Nanobody edits against the RimO TRAM domain

A tyrosine lies on one strand of the TRAM domain of Thermus thermophilus ribosomal protein uS12 methylthiotransferase RimO, with a glutamate two residues along and a proline-containing loop nearby. This domain was the target, and the binder was a nanobody. All structures and binding outcomes described here came from computer prediction, with nothing measured.

Target sequence: QRFVGKTLEVLVDELPEPGLAVGRTYRDSPGIDGVVYVETDGTVRVGERIPVRILRADTYDLHGVQA

Starting nanobody: QVQLQESGGGLVQAGGSLTLSCAVSGLIFSIPRMGWFRQAPGKEREFVAAIGALLGNAYYTDSVKGRFTISRDNAKNTVFLQMNSLKPEDTAVYYCAALDWSSIPYSRGGVGYNYWGQGTQVTVSS

Modelled complex:
Amino acid sequence: QRFVGKTLEVLVDELPEPGLAVGRTYRDSPGIDGVVYVETDGTVRVGERIPVRILRADTYDLHGVQA
Amino acid sequence: QVQLQESGGGLVQAGGSLTLSCAVSGLIFSIPRMGWFRQAPGKEREFVAAIGALLGNAYYTDSVKGRFTISRDNAKNTVFLQMNSLKPEDTAVYYCAALDWSSIPYSRGGVGYNYWGQGTQVTVSS
């Protein structure tokens, strides 16, 4: 909602399957308590910070694509 | 409710090709992330391919790269798996699955696809 359409930096915590990452937003982003689910280009590694365009928000979590 | 129906399976000789289809019916305007999985007798179900909901990027397990192609026709709410250069080790029941974004787990154990088809048998003979 508030974040939809914005690009946030996401720290990648895990890669549960090819092209999909789970992470958390940069600590300076207020109001985010959940995780960010990211469709990636398939080259991302755990521990990377990547730019993510947020396209959908759920009650607890954000969903987006690697920018 | 959302339903997935696979079709296109069958018996094919090694080196042959098949196209699997997954028709998506029920509520909603867009297909979220869609995946193909397969399960051979006595083995656990394994990831084969996925196509992203938003940008449509395609992903594959290593053993099928260069041979299989996932694609989507949003106008028909249908996802396809083109399988070329088939090998006997590709023999399995193939399942189409849809990822409900609200069901992605917090755990490191994997992604929870909410909707599954009944499966279609692919048998590759030598």
């Amino acid at each position: 909602q508030r974040f939809v359409g914005k690009t946030l930096e996401v720290l990648v915590d895990e890669l549960p399957e090819p092209g999909l990452a789970v992470g958390r937003t940069y600590r300076d982003s207020p109001g985010i308590d959940g995780v960010v689910y990211v469709e990636t280009d398939g080259t991302v590694r755990v521990g990377e910070r990547i730019p993510v365009r947020i396209l959908r928000a759920d009650t607890y979590d954000l969903h987006g694509v690697q920018a | 409710q959302v339903q997935l129906q696979e079709s296109g399976g069958g018996l094919v000789q090694a080196g042959g090709s098949l196209t699997l289809s997954c028709a998506v019916s029920g509520l909603i305007f867009s297909i979220p992330r869609m995946g193909w999985f397969r399960q051979a007798p006595g083995k656990e179900r394994e990831f084969v391919a996925a196509i992203g909901a938003l940008l449509g990027n395609a992903y594959y397990t290593d053993s099928v790269k260069g041979r299989f192609t996932i694609s989507r026709d949003n106008a028909k709410n249908t996802v396809f798996l083109q399988m070329n250069s088939l090998k006997p080790e590709d023999t399995a029941v193939y399942y189409c699955a849809a990822l409900d974004w609200s069901s992605i787990p917090y755990s490191r154990g994997g992604v929870g696809y909410n909707y599954w088809g009944q499966g279609t048998q692919v048998t590759v003979s030598s």

Numbering runs sequentially along each chain, without an antibody numbering scheme. Every edit was in the binder, and each candidate was compared with the parent sequence, meaning the best design up to that point.

The first candidate was p.Ile104Tyr, in CDR3. The starting nanobody had no reliable placement on the target, so Ile104 had no known partners. Predicted binding was about the same, and the aromatic ring did not settle the complex.

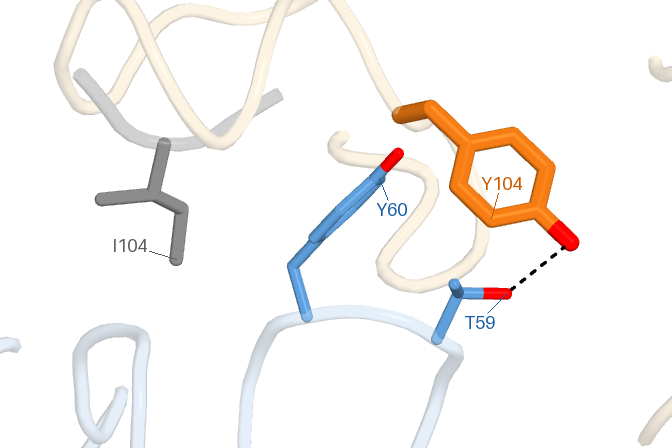
The p.Ile104Tyr edit near target Thr59 and Tyr60, with the old side chain gray, the new one orange and target residues blue. Throughout, dashed lines are the polar contacts of just the one model drawn; the text follows the consensus of the predictions, so the two can differ.

Next came p.Arg108Lys, at another CDR3 residue without defined contacts. The edit was expected to neither help nor hurt. It kept the positive charge, and the placement stayed uncertain.

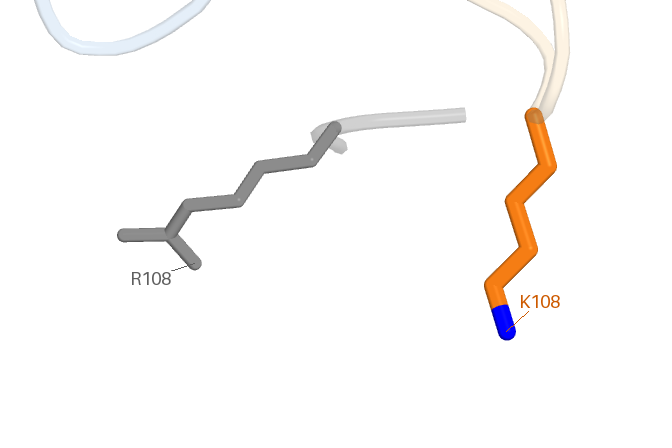
The p.Arg108Lys edit, with no target residue near enough to draw.

With p.Ile104Leu, the unplaced isoleucine became its isomer. Predicted binding hardly moved, and the new branching gave no dependable docking.

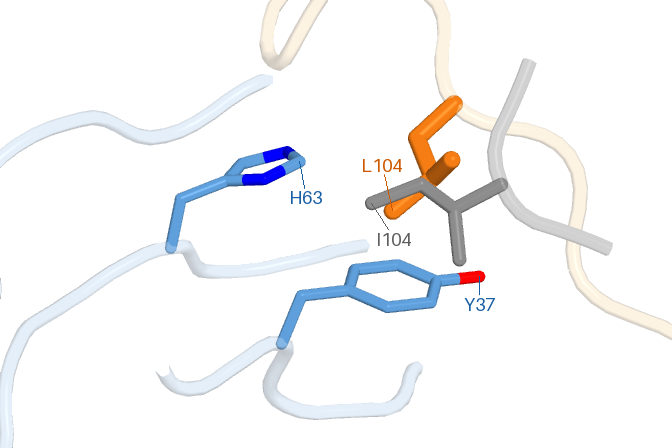
The p.Ile104Leu edit near target Tyr37 and His63.

The edit p.Val111Phe enlarged a CDR3 residue that also lacked assignable partners. This candidate performed like the parent sequence in silico. Its position remained unresolved, and the starting sequence was kept.

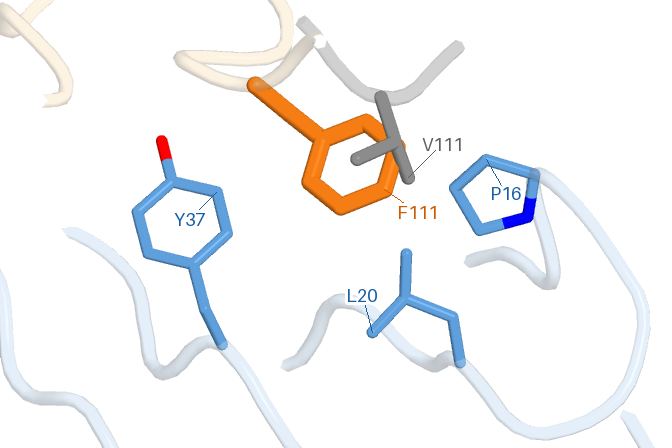
The p.Val111Phe edit near target Pro16, Leu20 and Tyr37.

The candidate p.Phe29Val/p.Leu54Val/p.Trp101Phe shrank a hydrophobic residue in each CDR, none with established contacts. It was predicted to boost binding and became the parent sequence. In the now well-defined complex, binder Phe101 rested against target Leu20, Tyr37 and His63. Binder Val54 touched target Leu55 and Val65 and made a backbone hydrogen bond to target Glu39, while binder Val29 had no lasting contact. Smaller side chains may have let the loops sit closer, but no single edit could be credited.

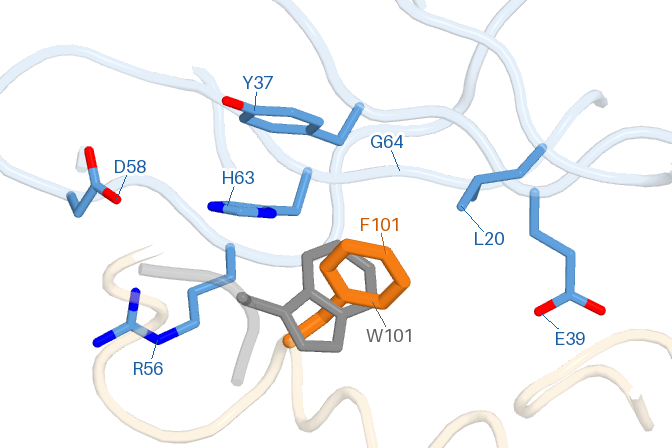
The p.Trp101Phe edit among target Leu20, Tyr37, Glu39 and His63.

In CDR1, p.Arg33Lys replaced an arginine that lay against target Glu17 and Leu20, formed a salt bridge with Glu17 and hydrogen-bonded to the backbone of target Pro18. Predicted binding was stronger, and the edit was carried forward. Lysine kept the polar links and the packing on Glu17 but left Leu20. Binder Tyr59 gained contact with target Gly42, and binder Phe47 lost contact with Glu17. The compact amine may have suited this loop better, though the contacts did not clearly explain the gain.

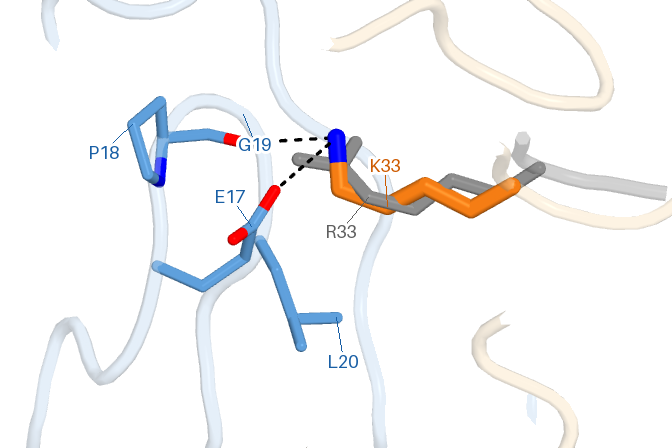
The p.Arg33Lys edit beside target Glu17, Pro18, Gly19 and Leu20.

The edit p.Tyr113Phe removed the hydroxyl from a CDR3 tyrosine that packed against target Glu17 and hydrogen-bonded to it. This was predicted to weaken binding greatly. The nanobody no longer docked convincingly, suggesting that the carboxylate needed a hydrogen-bond donor here, which phenylalanine cannot supply.

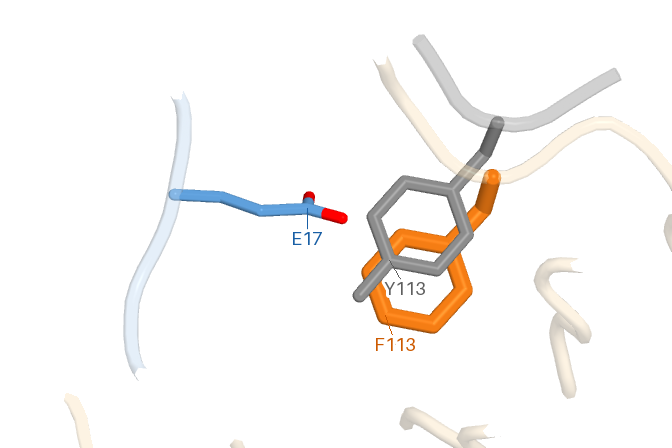
The p.Tyr113Phe edit beside target Glu17.

With p.Ser30Asp, a negative charge replaced a CDR1 serine that had no consistent target contact. Predicted binding was essentially unchanged. The aspartate found no steady partner either, and the edit was not kept.

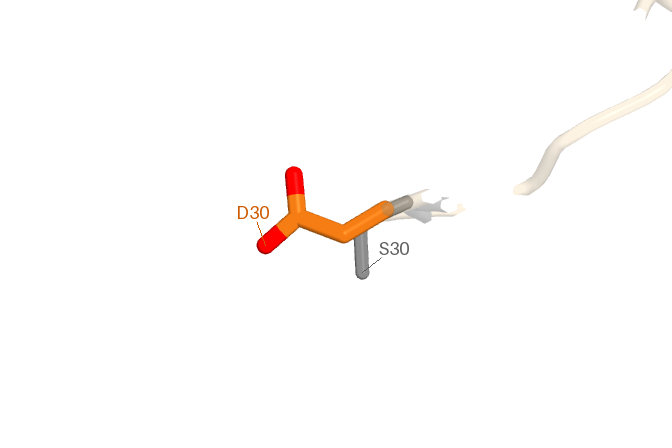
The p.Ser30Asp edit, with no target residue within drawing distance.

The candidate p.Leu55Asn/p.Tyr106Met/p.Tyr113His altered CDR2 and CDR3. Binder Leu55 had packed against target Glu39 and Thr40, with a backbone hydrogen bond to Glu39. Binder Tyr106 had lain against target Glu14, Val22, Val35 and Tyr37, hydrogen-bonding to Glu14 and making backbone bonds with Tyr37 and Asp61, while binder Tyr113 had held target Glu17. The candidate badly underperformed in silico. Met106 only grazed target Tyr37 and Asp61. Asn55 and His113 kept their hydrogen bonds, and Asn55 added one to the target Thr40 backbone, but both lost their packing. Reduced surface contact was a plausible cause, though the edits' shares were unknown.

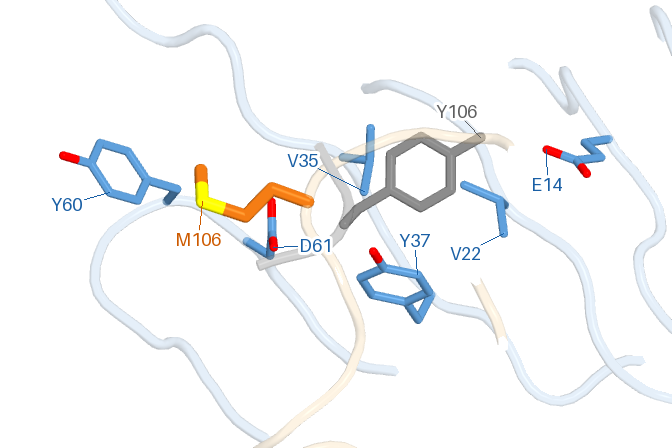
The p.Tyr106Met edit near target Glu14, Val22, Val35, Tyr37 and Asp61.

In CDR3, p.Ser102Arg replaced a serine that just brushed target Arg56 and Asp58. No real change in binding was predicted. The arginine packed against target Arg56, and repulsion between the like charges may have cancelled the benefit.

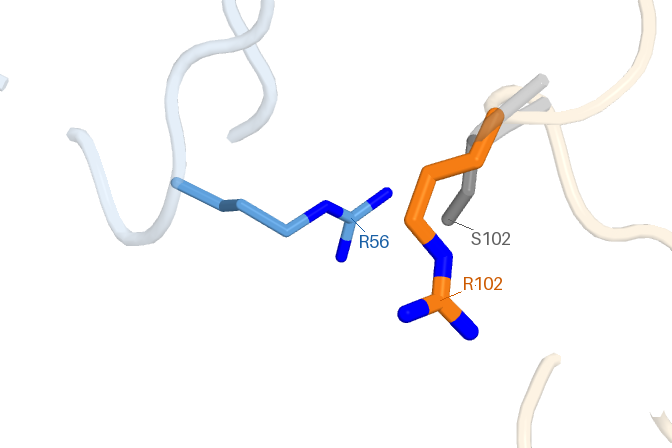
The p.Ser102Arg edit beside target Arg56.

The edit p.Leu55Phe put a ring where the binder's leucine met target Glu39 and Thr40. Predicted binding was much weaker. No trustworthy arrangement remained, perhaps because the rigid ring could not fit while the backbone stayed bonded to Glu39.

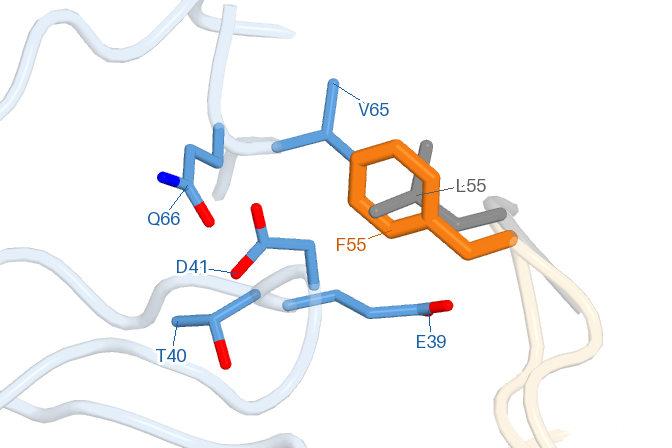
The p.Leu55Phe edit near target Glu39, Thr40, Asp41 and Val65.

The candidate p.Leu55Ile/p.Tyr59Phe/p.Leu99Thr changed that same leucine along with binder Tyr59, which covered target Pro18, Gly19 and Gly42 and hydrogen-bonded to the Thr40 backbone, and binder Leu99, which touched target Glu17 and Leu20. The combination was expected to hurt severely. Docking became uncertain, and the altered branching, missing hydroxyl or smaller hydrophobic surface could each have contributed.

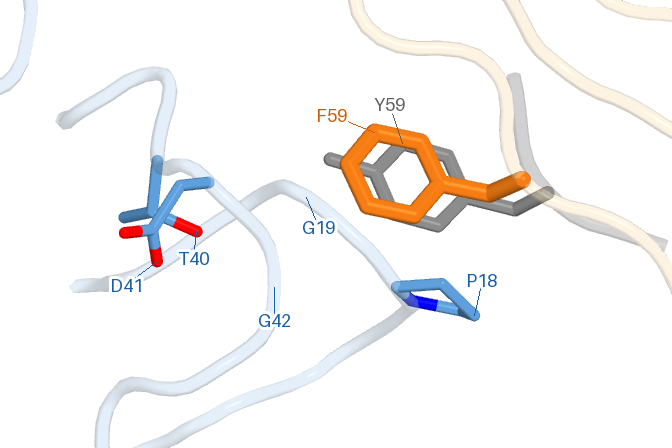
The p.Tyr59Phe edit near target Pro18, Gly19, Thr40 and Gly42.

Then came p.Gly52Phe/p.Phe101Tyr/p.Tyr106Gly. Binder Gly52 had skimmed target Glu39, binder Phe101 had sat on target Leu20, Tyr37 and His63, and binder Tyr106 had reached from target Glu14 to Tyr37. These edits were predicted to diminish binding sharply. The complex lost its definition, possibly through crowding at position 52, an awkward hydroxyl at 101 or removal of the ring at 106.

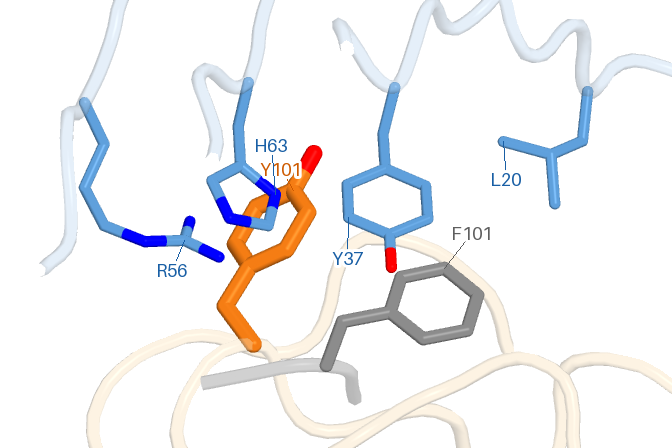
The p.Phe101Tyr edit, laid onto the earlier pose, near target Leu20, Tyr37, Arg56 and His63.

The single edit p.Leu55Asn revisited the binder leucine lying against target Glu39 and Thr40. It fell far below the parent sequence in predicted binding. Asparagine kept its backbone bond and contact with Glu39 but left Thr40. Binder Val54 gained contact with Glu39, while binder Gly56 lost its backbone bond to that residue and binder Tyr59 left target Gly42. Together with the phenylalanine result, this suggested that CDR2 needed both leucine's shape and its nonpolar character. This edit alone could also have accounted for the earlier loss that included it.

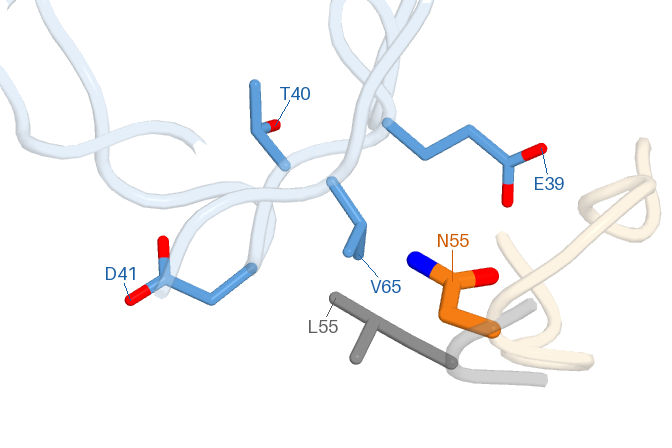
The p.Leu55Asn edit near target Glu39, Thr40, Asp41 and Val65.

The candidate p.Gly52His/p.Tyr59Arg/p.Pro105Glu replaced the binder's glycine near target Glu39, its tyrosine over target Pro18 and Gly19, and a CDR3 proline that rested on target Tyr60. Predicted binding dropped steeply. No contacts could be assigned with confidence, so added bulk, new charges and a looser CDR3 all remained possible causes.

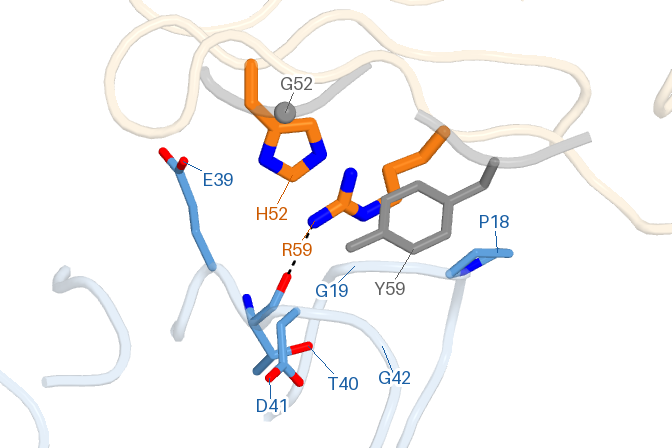
The p.Tyr59Arg and p.Gly52His edits near target Pro18, Gly19, Glu39 and Thr40.

With p.Lys33Ser/p.Leu55Pro/p.Tyr59Phe, the edits fell on the binder's salt bridge to target Glu17, its leucine at target Glu39 and its tyrosine bonded to the target Thr40 backbone. The candidate underperformed by a wide margin in silico, with no stable placement. Serine lacks the charge, proline the backbone NH and phenylalanine the hydroxyl, so any of those polar links could have failed.

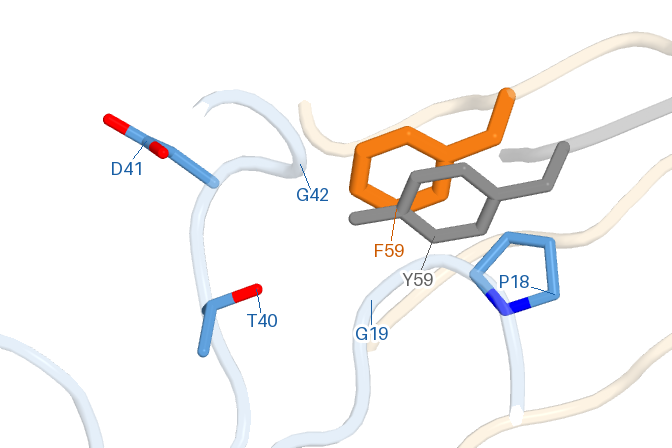
The p.Tyr59Phe edit beside target Pro18, Gly19, Thr40 and Asp41.

The candidate p.Ser30Asp/p.Ala53Ile/p.Asn57Thr changed the binder's unengaged serine, an alanine with a backbone hydrogen bond to target Glu39, and an asparagine that lightly touched target Thr40 and Asp41. It was predicted to strengthen binding greatly and became the parent sequence. The nanobody shifted, and its Asp30 formed a salt bridge with target Arg56 and a hydrogen bond with target His63. Ile53 and Thr57 kept their predecessors' contacts. Binder Pro32 and Lys33 reached target Leu20, and binder Leu55 reached target Asp41, while binder Phe47 left target Pro18 and binder Gly56 and Tyr59 lost their hydrogen bonds. Since p.Ser30Asp alone had been neutral, the CDR2 edits may have moved the aspartate within reach of its partners.

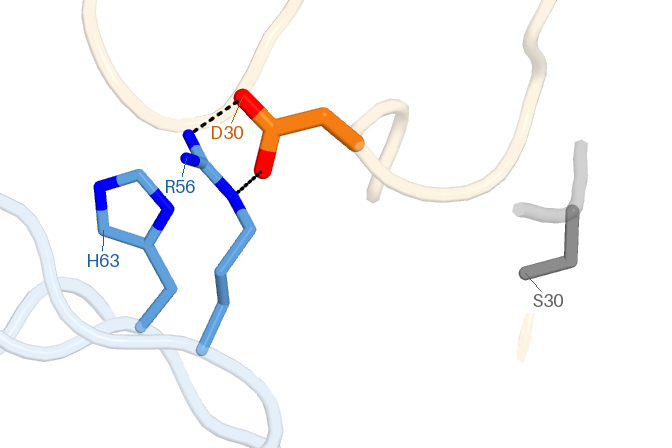
The p.Ser30Asp edit beside target Arg56 and His63, with the old binder laid onto the new pose.

That candidate was the best overall, with a confidently modelled interface and far stronger predicted binding than the start. It carried p.Phe29Val/p.Ser30Asp/p.Arg33Lys/p.Ala53Ile/p.Leu54Val/p.Asn57Thr/p.Trp101Phe.

Final nanobody: QVQLQESGGGLVQAGGSLTLSCAVSGLIVDIPKMGWFRQAPGKEREFVAAIGIVLGTAYYTDSVKGRFTISRDNAKNTVFLQMNSLKPEDTAVYYCAALDFSSIPYSRGGVGYNYWGQGTQVTVSS

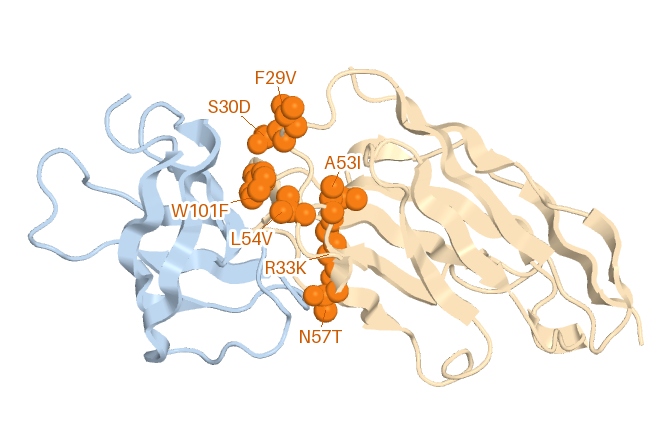
The final complex, with the target pale blue, the binder pale orange and side chains that differ from the start as orange spheres.

The predictions favored a hydrophobic center over target Leu20 and Tyr37, supplied in the final model by binder Pro32, Leu99, Phe101, Ile104 and Pro105. Around it they favored complementary charges: binder Lys33 for target Glu17, binder Arg108 for target Glu14 and, alongside the CDR2 edits, binder Asp30 for target Arg56. Target Glu39 was held by backbone hydrogen bonds from binder positions 53 to 55, with Val54 and Leu55 against target Val65, while binder Tyr59 covered target Pro18 and Gly19.

The clearest things to avoid were asparagine or phenylalanine at binder position 55 and loss of the hydroxyl from binder Tyr113, although that tyrosine was not among the final contacts. Bulk at binder position 52 and replacement of Tyr59 or Tyr106 were disfavored only in combinations, and a positive charge facing target Arg56 brought no predicted gain.